Shaping a nanobody against prefoldin beta-like protein

A phenylalanine sat at the heart of the site on prefoldin beta-like protein, on a helix studded with acidic residues and close to a short stretch of strand. The binder was a nanobody. All structures and outcomes below were computational predictions, untested by experiment.

Target sequence: MADQRAHMQSLTDEYQGLQTELTTLISARQKLESQQQENASVKKEFKDLDDDAKIYKLVGPVLLKQETSEAKSTVEGRLEYIEKEIKRIEESIKGIQEKSEGKKMQIMQLQNQMQPAQP

Starting nanobody: QVQLQESGGGLVQPGGSLRLSCAASGRTISTYDISWFRQAPGKEREFVAVANAGGGPSFYADSVQGRFTVSRDDAKNTVYLQMNSLKPEDTAVYYCAIAYRLGENWYFSYWGQGTQVTVSS

Backbone model:
Amino acid sequence: MADQRAHMQSLTDEYQGLQTELTTLISARQKLESQQQENASVKKEFKDLDDDAKIYKLVGPVLLKQETSEAKSTVEGRLEYIEKEIKRIEESIKGIQEKSEGKKMQIMQLQNQMQPAQP
Amino acid sequence: QVQLQESGGGLVQPGGSLRLSCAASGRTISTYDISWFRQAPGKEREFVAVANAGGGPSFYADSVQGRFTVSRDDAKNTVYLQMNSLKPEDTAVYYCAIAYRLGENWYFSYWGQGTQVTVSS
Repeated sequence: MADQRAHMQSLTDEYQGLQTELTTLISARQKLESQQQENASVKKEFKDLDDDAKIYKLVGPVLLKQETSEAKSTVEGRLEYIEKEIKRIEESIKGIQEKSEGKKMQIMQLQNQMQPAQP
Repeated sequence: QVQLQESGGGLVQPGGSLRLSCAASGRTISTYDISWFRQAPGKEREFVAVANAGGGPSFYADSVQGRFTVSRDDAKNTVYLQMNSLKPEDTAVYYCAIAYRLGENWYFSYWGQGTQVTVSS
């Protein structure tokens, strides 16, 4: 009885930890998806710029002129990075979901073992 | 392509008012953030204000907060900068540009040719 309750508590704590981690990863993915949409819009706008277009980047209080090709490369590199990070997070989410299902099954099995015997 | 054209500049006495216009052609700008910048002789361009699209909040540089107001007339494809209580320090060429947010960075393009504001006795 006492050993089974301690084991049940351990499994429940582990499951709750996985749910917390899953929530964190889902939030991180949502943030990256928002950034991806924002960057894709800028890529579309930059696509039509002529080579002599005046693009400025705000660095602190100062505007610095940027070469058009450099600005385009920055947007494209950032989109590639974001895409890779979303894919990595999705794989992590899948792994946490699989671990969570395993813990859920162990909890259910232990609950069945803890039922009193019938007369 | 979009082209922005500033107008409304001129000579005004300290304490006076001017309203600048940033008229767009070639593209509807109702969904774009439009920024105002200014450049005094021998200085770098500095941020003045941004008129957010979609009725979002406007932002202002500390030096103009409370004196300048941005507004939009999307039907006329135009953004305005109302400048009140003008000071000699406001003397500059004023530019508008389309603003793009990329993560924590801001980029600006499609600059107009500018309009001169001179505040002098």

Numbering ran sequentially along each chain, without an antibody scheme. That phenylalanine, target F46, lay against the binder's Y100 and Y107 in CDR3. Binder W106 and F108 formed backbone hydrogen bonds with the target's strand, while CDR1 reached target E45. Each candidate was built on the current lead, initially the starting nanobody, and compared with it.

The first candidate combined Y to Q at position 32, in CDR1, with R to N at position 101, in CDR3. The bottom line was essentially unchanged predicted binding. Q32 gave up the tyrosine's hydrogen bond and packing with target E45, and N101 lost the salt bridge to target E38. Both contacts therefore appeared dispensable.

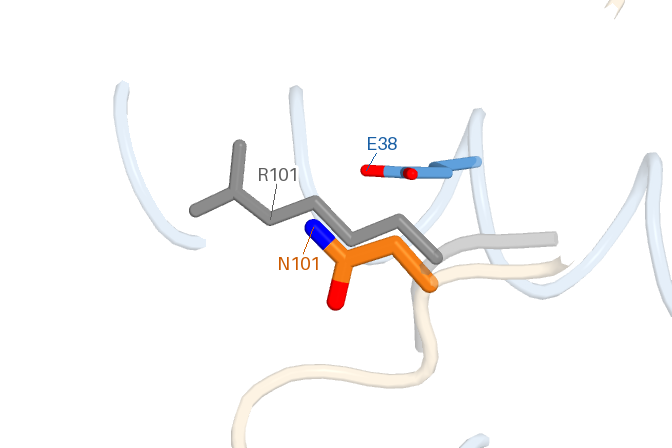
R to N at position 101 beside target E38, with the old side chain gray, the new one orange and target residues blue. In every panel, a dashed line is a polar contact in that particular model; a bond that most other predictions lack is treated as absent in the text.

Next came G to T at position 103 and F to W at position 108, both in CDR3. Their joint effect was to reduce predicted binding. G103 had grazed target E38, N39 and R78, and F108 had rested on target L63. Both replacements added bulk, but no reliable pose emerged to show which mattered.

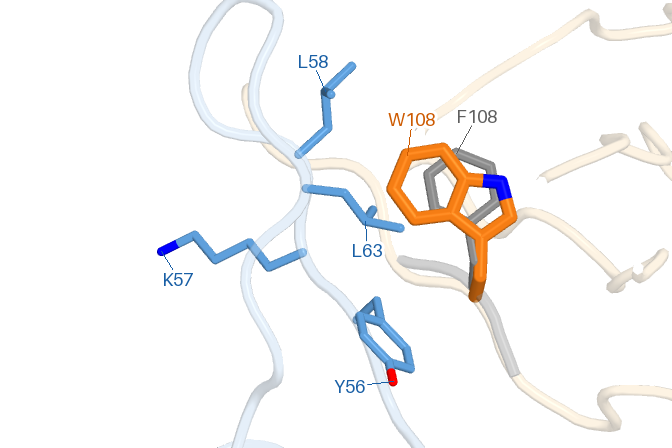
F to W at position 108, with target Y56, K57, L58 and L63.

For Y to W at position 100 with N to D at position 105, the model estimated little change in binding. W100 kept the contacts with target E45 and F46 and also reached V42. D105, in CDR3, added a salt bridge to target K57. Despite these plausible additions, the current lead stayed.

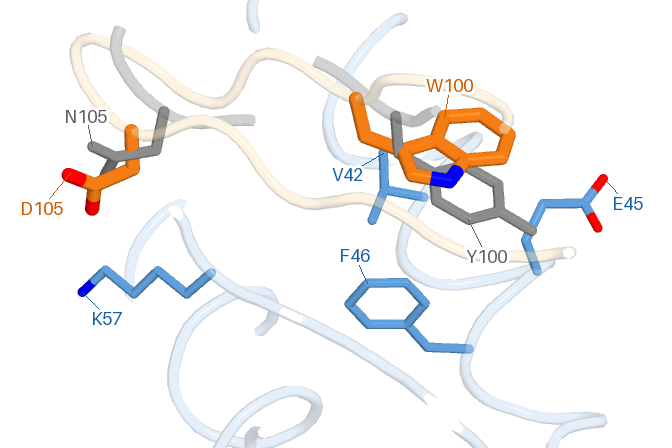
Y to W at position 100 and N to D at position 105, with target V42, E45, F46 and K57.

With Y to D at position 100 and L to F at position 102, the binder was predicted to underperform the current lead. Its placement became uncertain. Aspartate may have been repelled by target E45, or phenylalanine may have crowded the space CDR3's L102 filled among target N39, V42, V75 and R78.

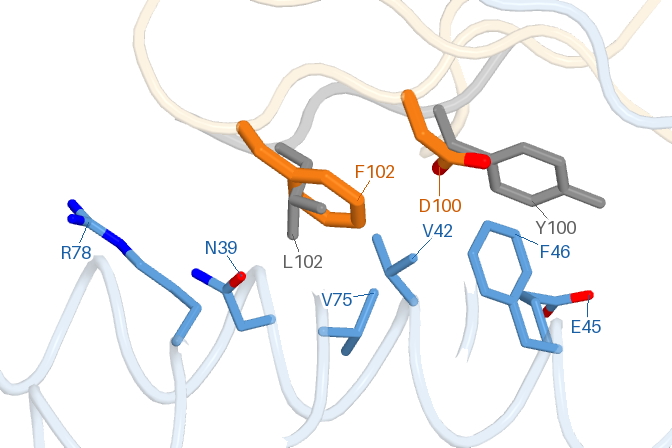
Y to D at position 100 and L to F at position 102, with target N39, V42, E45, F46, V75 and R78.

The candidate carrying R to T at position 101 and G to D at position 103 was predicted to bind less avidly than the current lead. No dependable pose was found. The pair removed a positive partner for target E38 and introduced a negative charge nearby, a possible electrostatic mismatch.

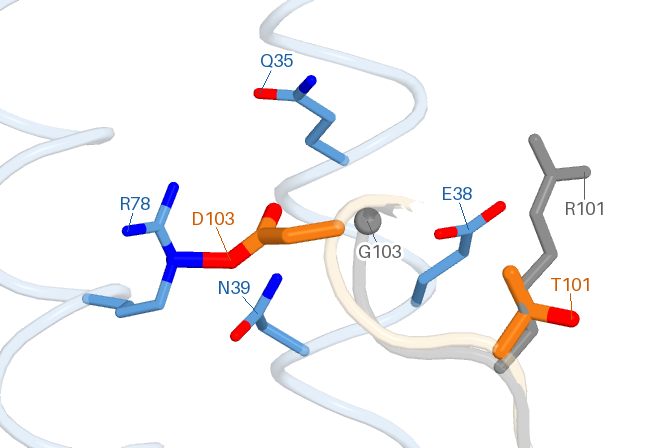
R to T at position 101 and G to D at position 103, with target Q35, E38, N39 and R78.

Given L to I at position 102 and F to P at position 108, the binder was expected to fall short of the current lead. It had no convincing pose. Proline lacks an amide hydrogen and could have disrupted the backbone pairing with target Y56, though isoleucine's share was unknown.

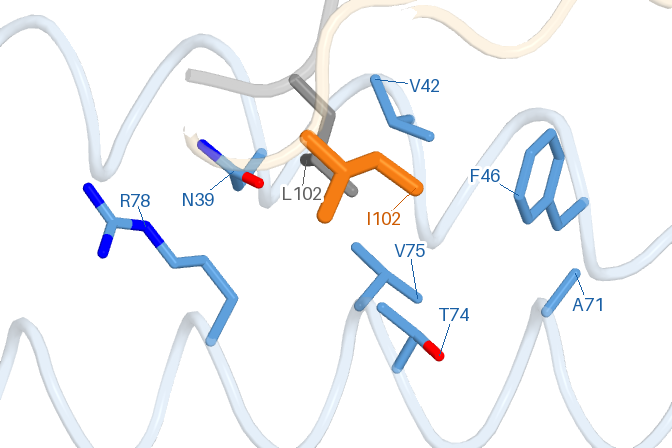
L to I at position 102, with target N39, V42, F46, V75 and R78.

For Y to F at position 100 alone, the verdict was much the same predicted binding. F100 lay against target V42, E45 and F46, suggesting that the tyrosine's hydroxyl was unnecessary. The current lead kept Y100.

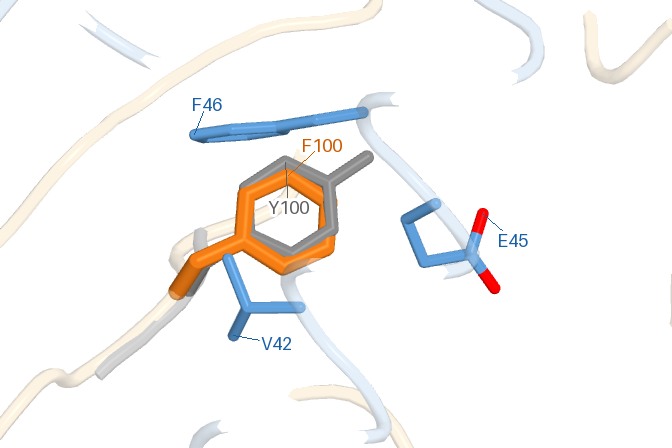
Y to F at position 100, with target V42, E45 and F46.

The effect of Y to E at position 107 was weaker predicted engagement. The tyrosine had leaned on target F46 and K57, whereas the glutamate variant could not be placed reliably. A charged group probably made a poor replacement for a ring on this partly hydrophobic surface.

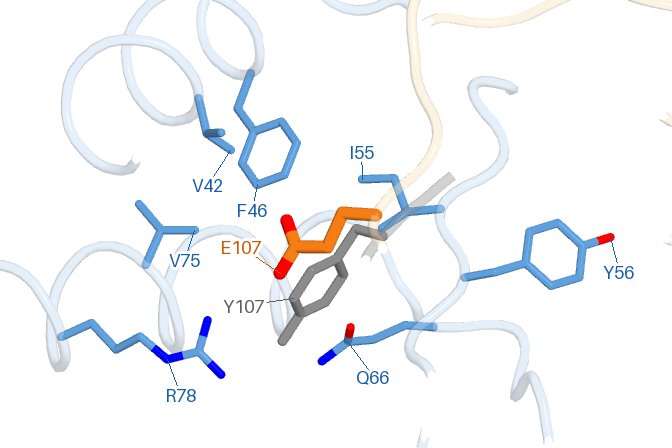
Y to E at position 107, with target V42, F46, I55, Y56 and Q66.

For G to R at position 56, in CDR2, the model estimated a boost in binding. Neither residue touched the target consistently, so the contacts did not explain the gain. This candidate became the current lead, carrying R56 forward.

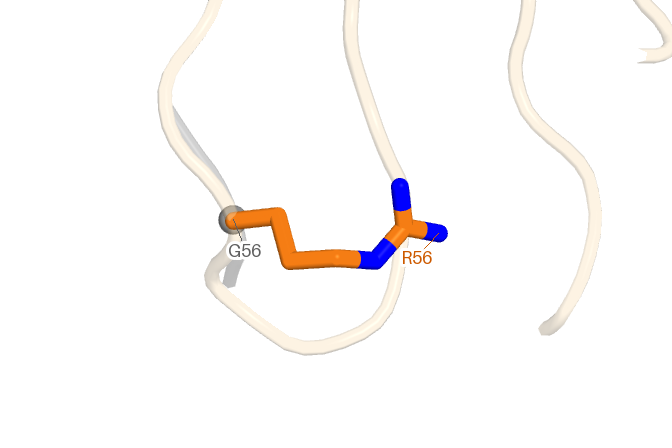
G to R at position 56, with the old binder overlaid on the new pose and no target residue near enough to draw.

With Y to K at position 100, the binder was predicted to trail the current lead by a wide margin. The model could no longer settle on a pose. Although lysine might have paired with target E45, it probably could not replace the ring's broad contact with V42 and F46.

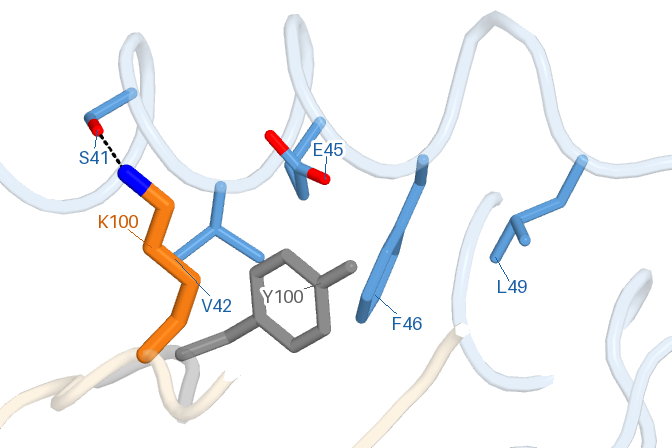
Y to K at position 100, with target V42, E45 and F46.

The variant with N to S at position 105 and S to N at position 109, both in CDR3, was expected to bind about as well as the current lead. S105 only brushed target K57. N109 exchanged a hydrogen bond to the target's K54 backbone for packing on I55, and binder Y100 gained a hydrogen bond to target E45. Neither substitution was kept.

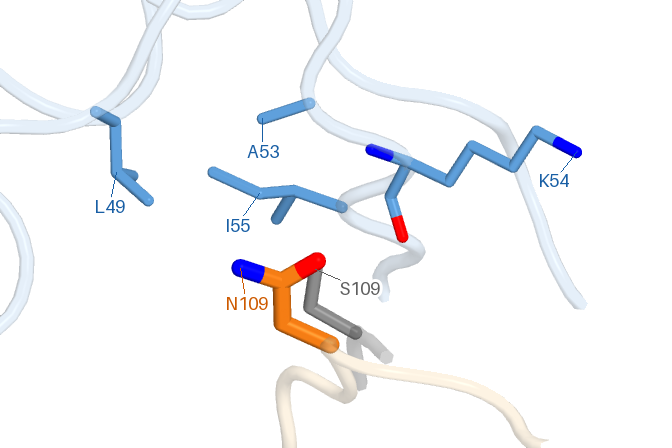
S to N at position 109, with target L49, A53, K54 and I55.

Given Y to L at position 32 and N to D at position 105, the binder was expected to surpass the current lead. L32 largely let go of target E45, while D105 formed a salt bridge with target K57. Binder Q1 and Y110 also engaged target D50, the tyrosine through packing and a backbone hydrogen bond. D105 had brought no gain alongside W100, so neither substitution could take sole credit. Both were carried forward.

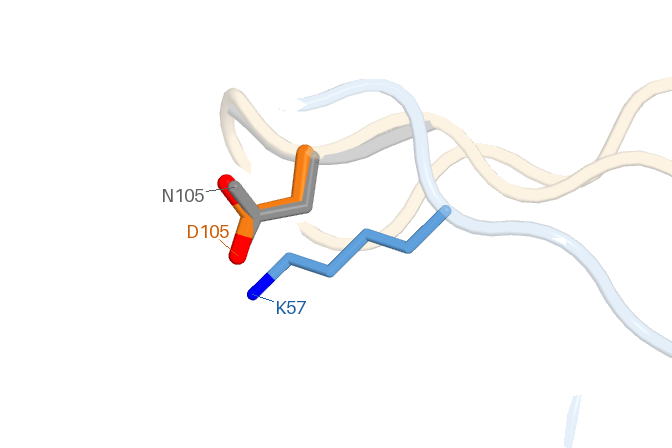
N to D at position 105, with target K57.

For G to T at position 103 alone, the upshot was no appreciable change in predicted binding. Threonine's hydroxyl offered something glycine lacked, and T103 hydrogen-bonded to target N39, but that was not enough to displace the current lead.

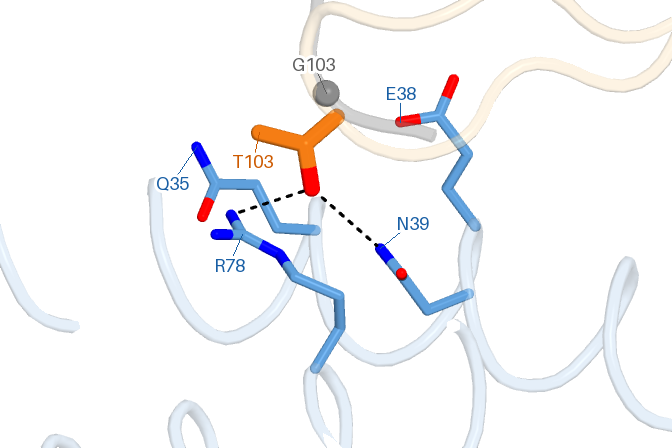
G to T at position 103, with target Q35, E38, N39 and R78.

The effect of F to W at position 108 alone was a large drop in predicted engagement. W108 retained the backbone bond to target Y56 and the packing on L58 and L63, so the contacts left the loss unexplained. The larger ring may have fitted awkwardly, which could also account for its earlier result with T103.

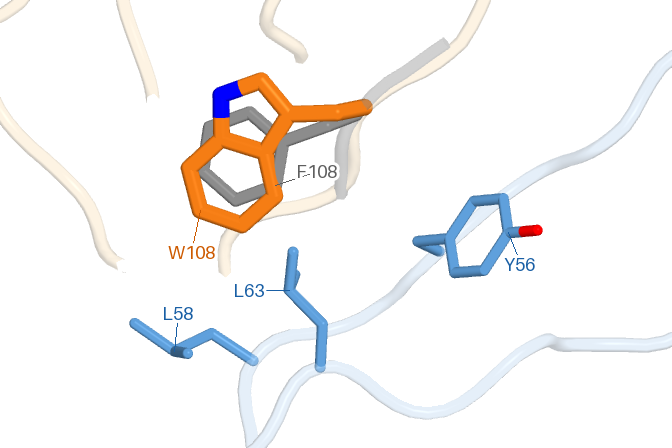
F to W at position 108, with target Y56, L58 and L63.

For Y to N at position 100 with S to G at position 109, the model estimated sharply diminished binding. N100 touched target V42 but lost E45 and F46, and G109 gave up the hydrogen bond to the target's K54 backbone. Binder Q1, L102 and Y107 also shed contacts. Lost ring packing and a looser loop could both have contributed.

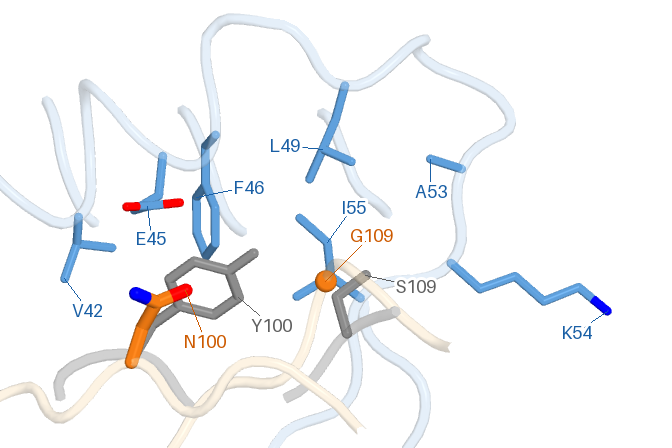
Y to N at position 100 and S to G at position 109, with target V42, E45, F46, K54 and I55.

With L to I at position 102 and G to T at position 103, the binder was predicted to outbind the current lead. I102 traded target N39 for F46, kept V42, V75 and R78, and added a hydrogen bond from its backbone to R78. T103 bonded to target N39 and packed against R78, while binder Y107 left F46. Since T103 alone had been neutral, the gain probably came from isoleucine's branched shape or from the pair together. Both joined the current lead.

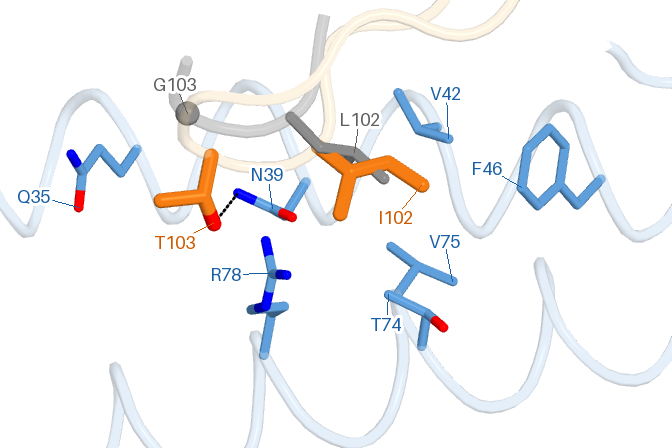
L to I at position 102 and G to T at position 103, with target N39, V42, F46, V75 and R78.

The variant with Y to M at position 100 was predicted to bind far less avidly than the current lead. Methionine still reached target V42, E45 and F46, but binder Y110 lost its packing and hydrogen bonds with target D50, despite new contacts elsewhere. A rigid ring at 100 may have helped position the rest of CDR3.

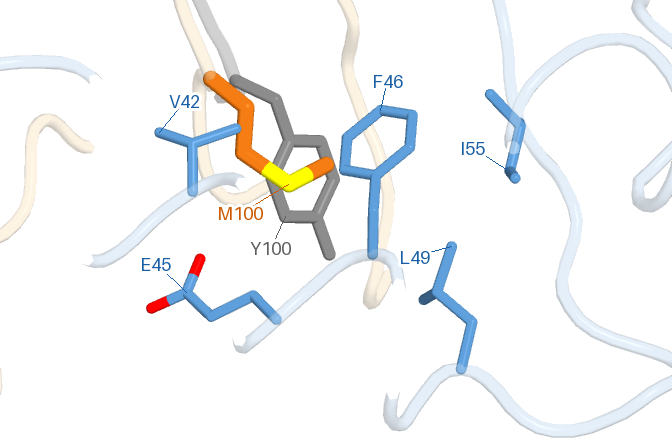
Y to M at position 100, with target V42, E45, F46, L49 and I55.

Given Y to G at position 107 and Y to F at position 110, both in CDR3, the binder was expected to fall far short of the current lead. No trustworthy pose remained. Glycine removed a ring that had covered target I55, K57 and Q66, and phenylalanine lacked the hydroxyl available for bonding to target D50. Their separate costs were unresolved.

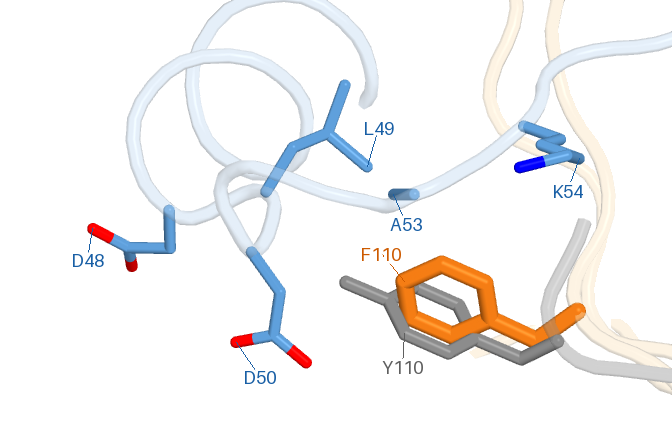
Y to F at position 110, overlaid on the earlier design's pose, with target D48, L49, D50, A53 and K54.

For D to G at position 105, the bottom line was much poorer predicted binding. The aspartate had formed salt bridges with target K57 and R78, whereas glycine held no lasting contact, and binder I102 slipped off target F46 and R78. Because asparagine and serine had been tolerated earlier, added loop flexibility may have mattered alongside the lost charge.

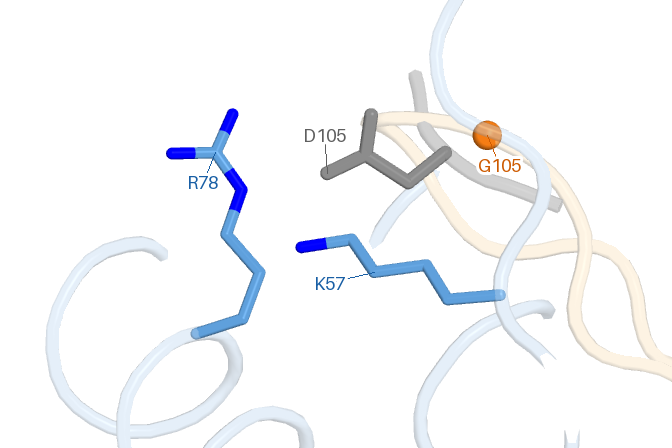
D to G at position 105, with target K57 and R78.

The best design overall carried L32, R56, I102, T103 and D105, and was predicted to bind far better than the start. In its confidently modelled interface, binder R56 now formed a salt bridge with target E38.

Final nanobody: QVQLQESGGGLVQPGGSLRLSCAASGRTISTLDISWFRQAPGKEREFVAVANAGGRPSFYADSVQGRFTVSRDDAKNTVYLQMNSLKPEDTAVYYCAIAYRITEDWYFSYWGQGTQVTVSS

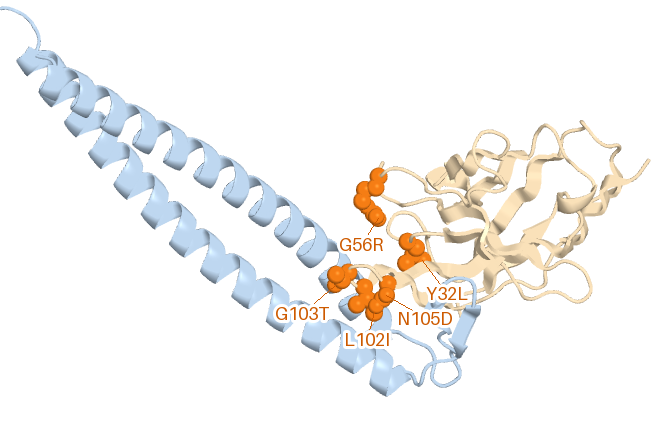
The whole final complex, with the target pale blue, the binder pale orange and side chains differing from the start as orange spheres.

The predictions favored an interface carried mainly by CDR3. Against the target's helices, they favored an aromatic ring at binder position 100 over V42 and F46, isoleucine at 102 paired with threonine at 103, and aspartate at 105 between target K57 and R78. Along the target's strand and adjoining loop, they favored keeping the backbone pairing of binder W106 and F108, with tyrosines at 107 and 110. Outside CDR3, arginine at 56 helped, as did leucine at 32 together with D105. The choices to avoid, according to the model, were nonaromatic residues at 100, glycine at 105, glutamate at 107 and tryptophan at 108. Phenylalanine at 102, aspartate at 103, proline at 108 and glycine at 107 or 109 were suspect too, though tested only in pairs.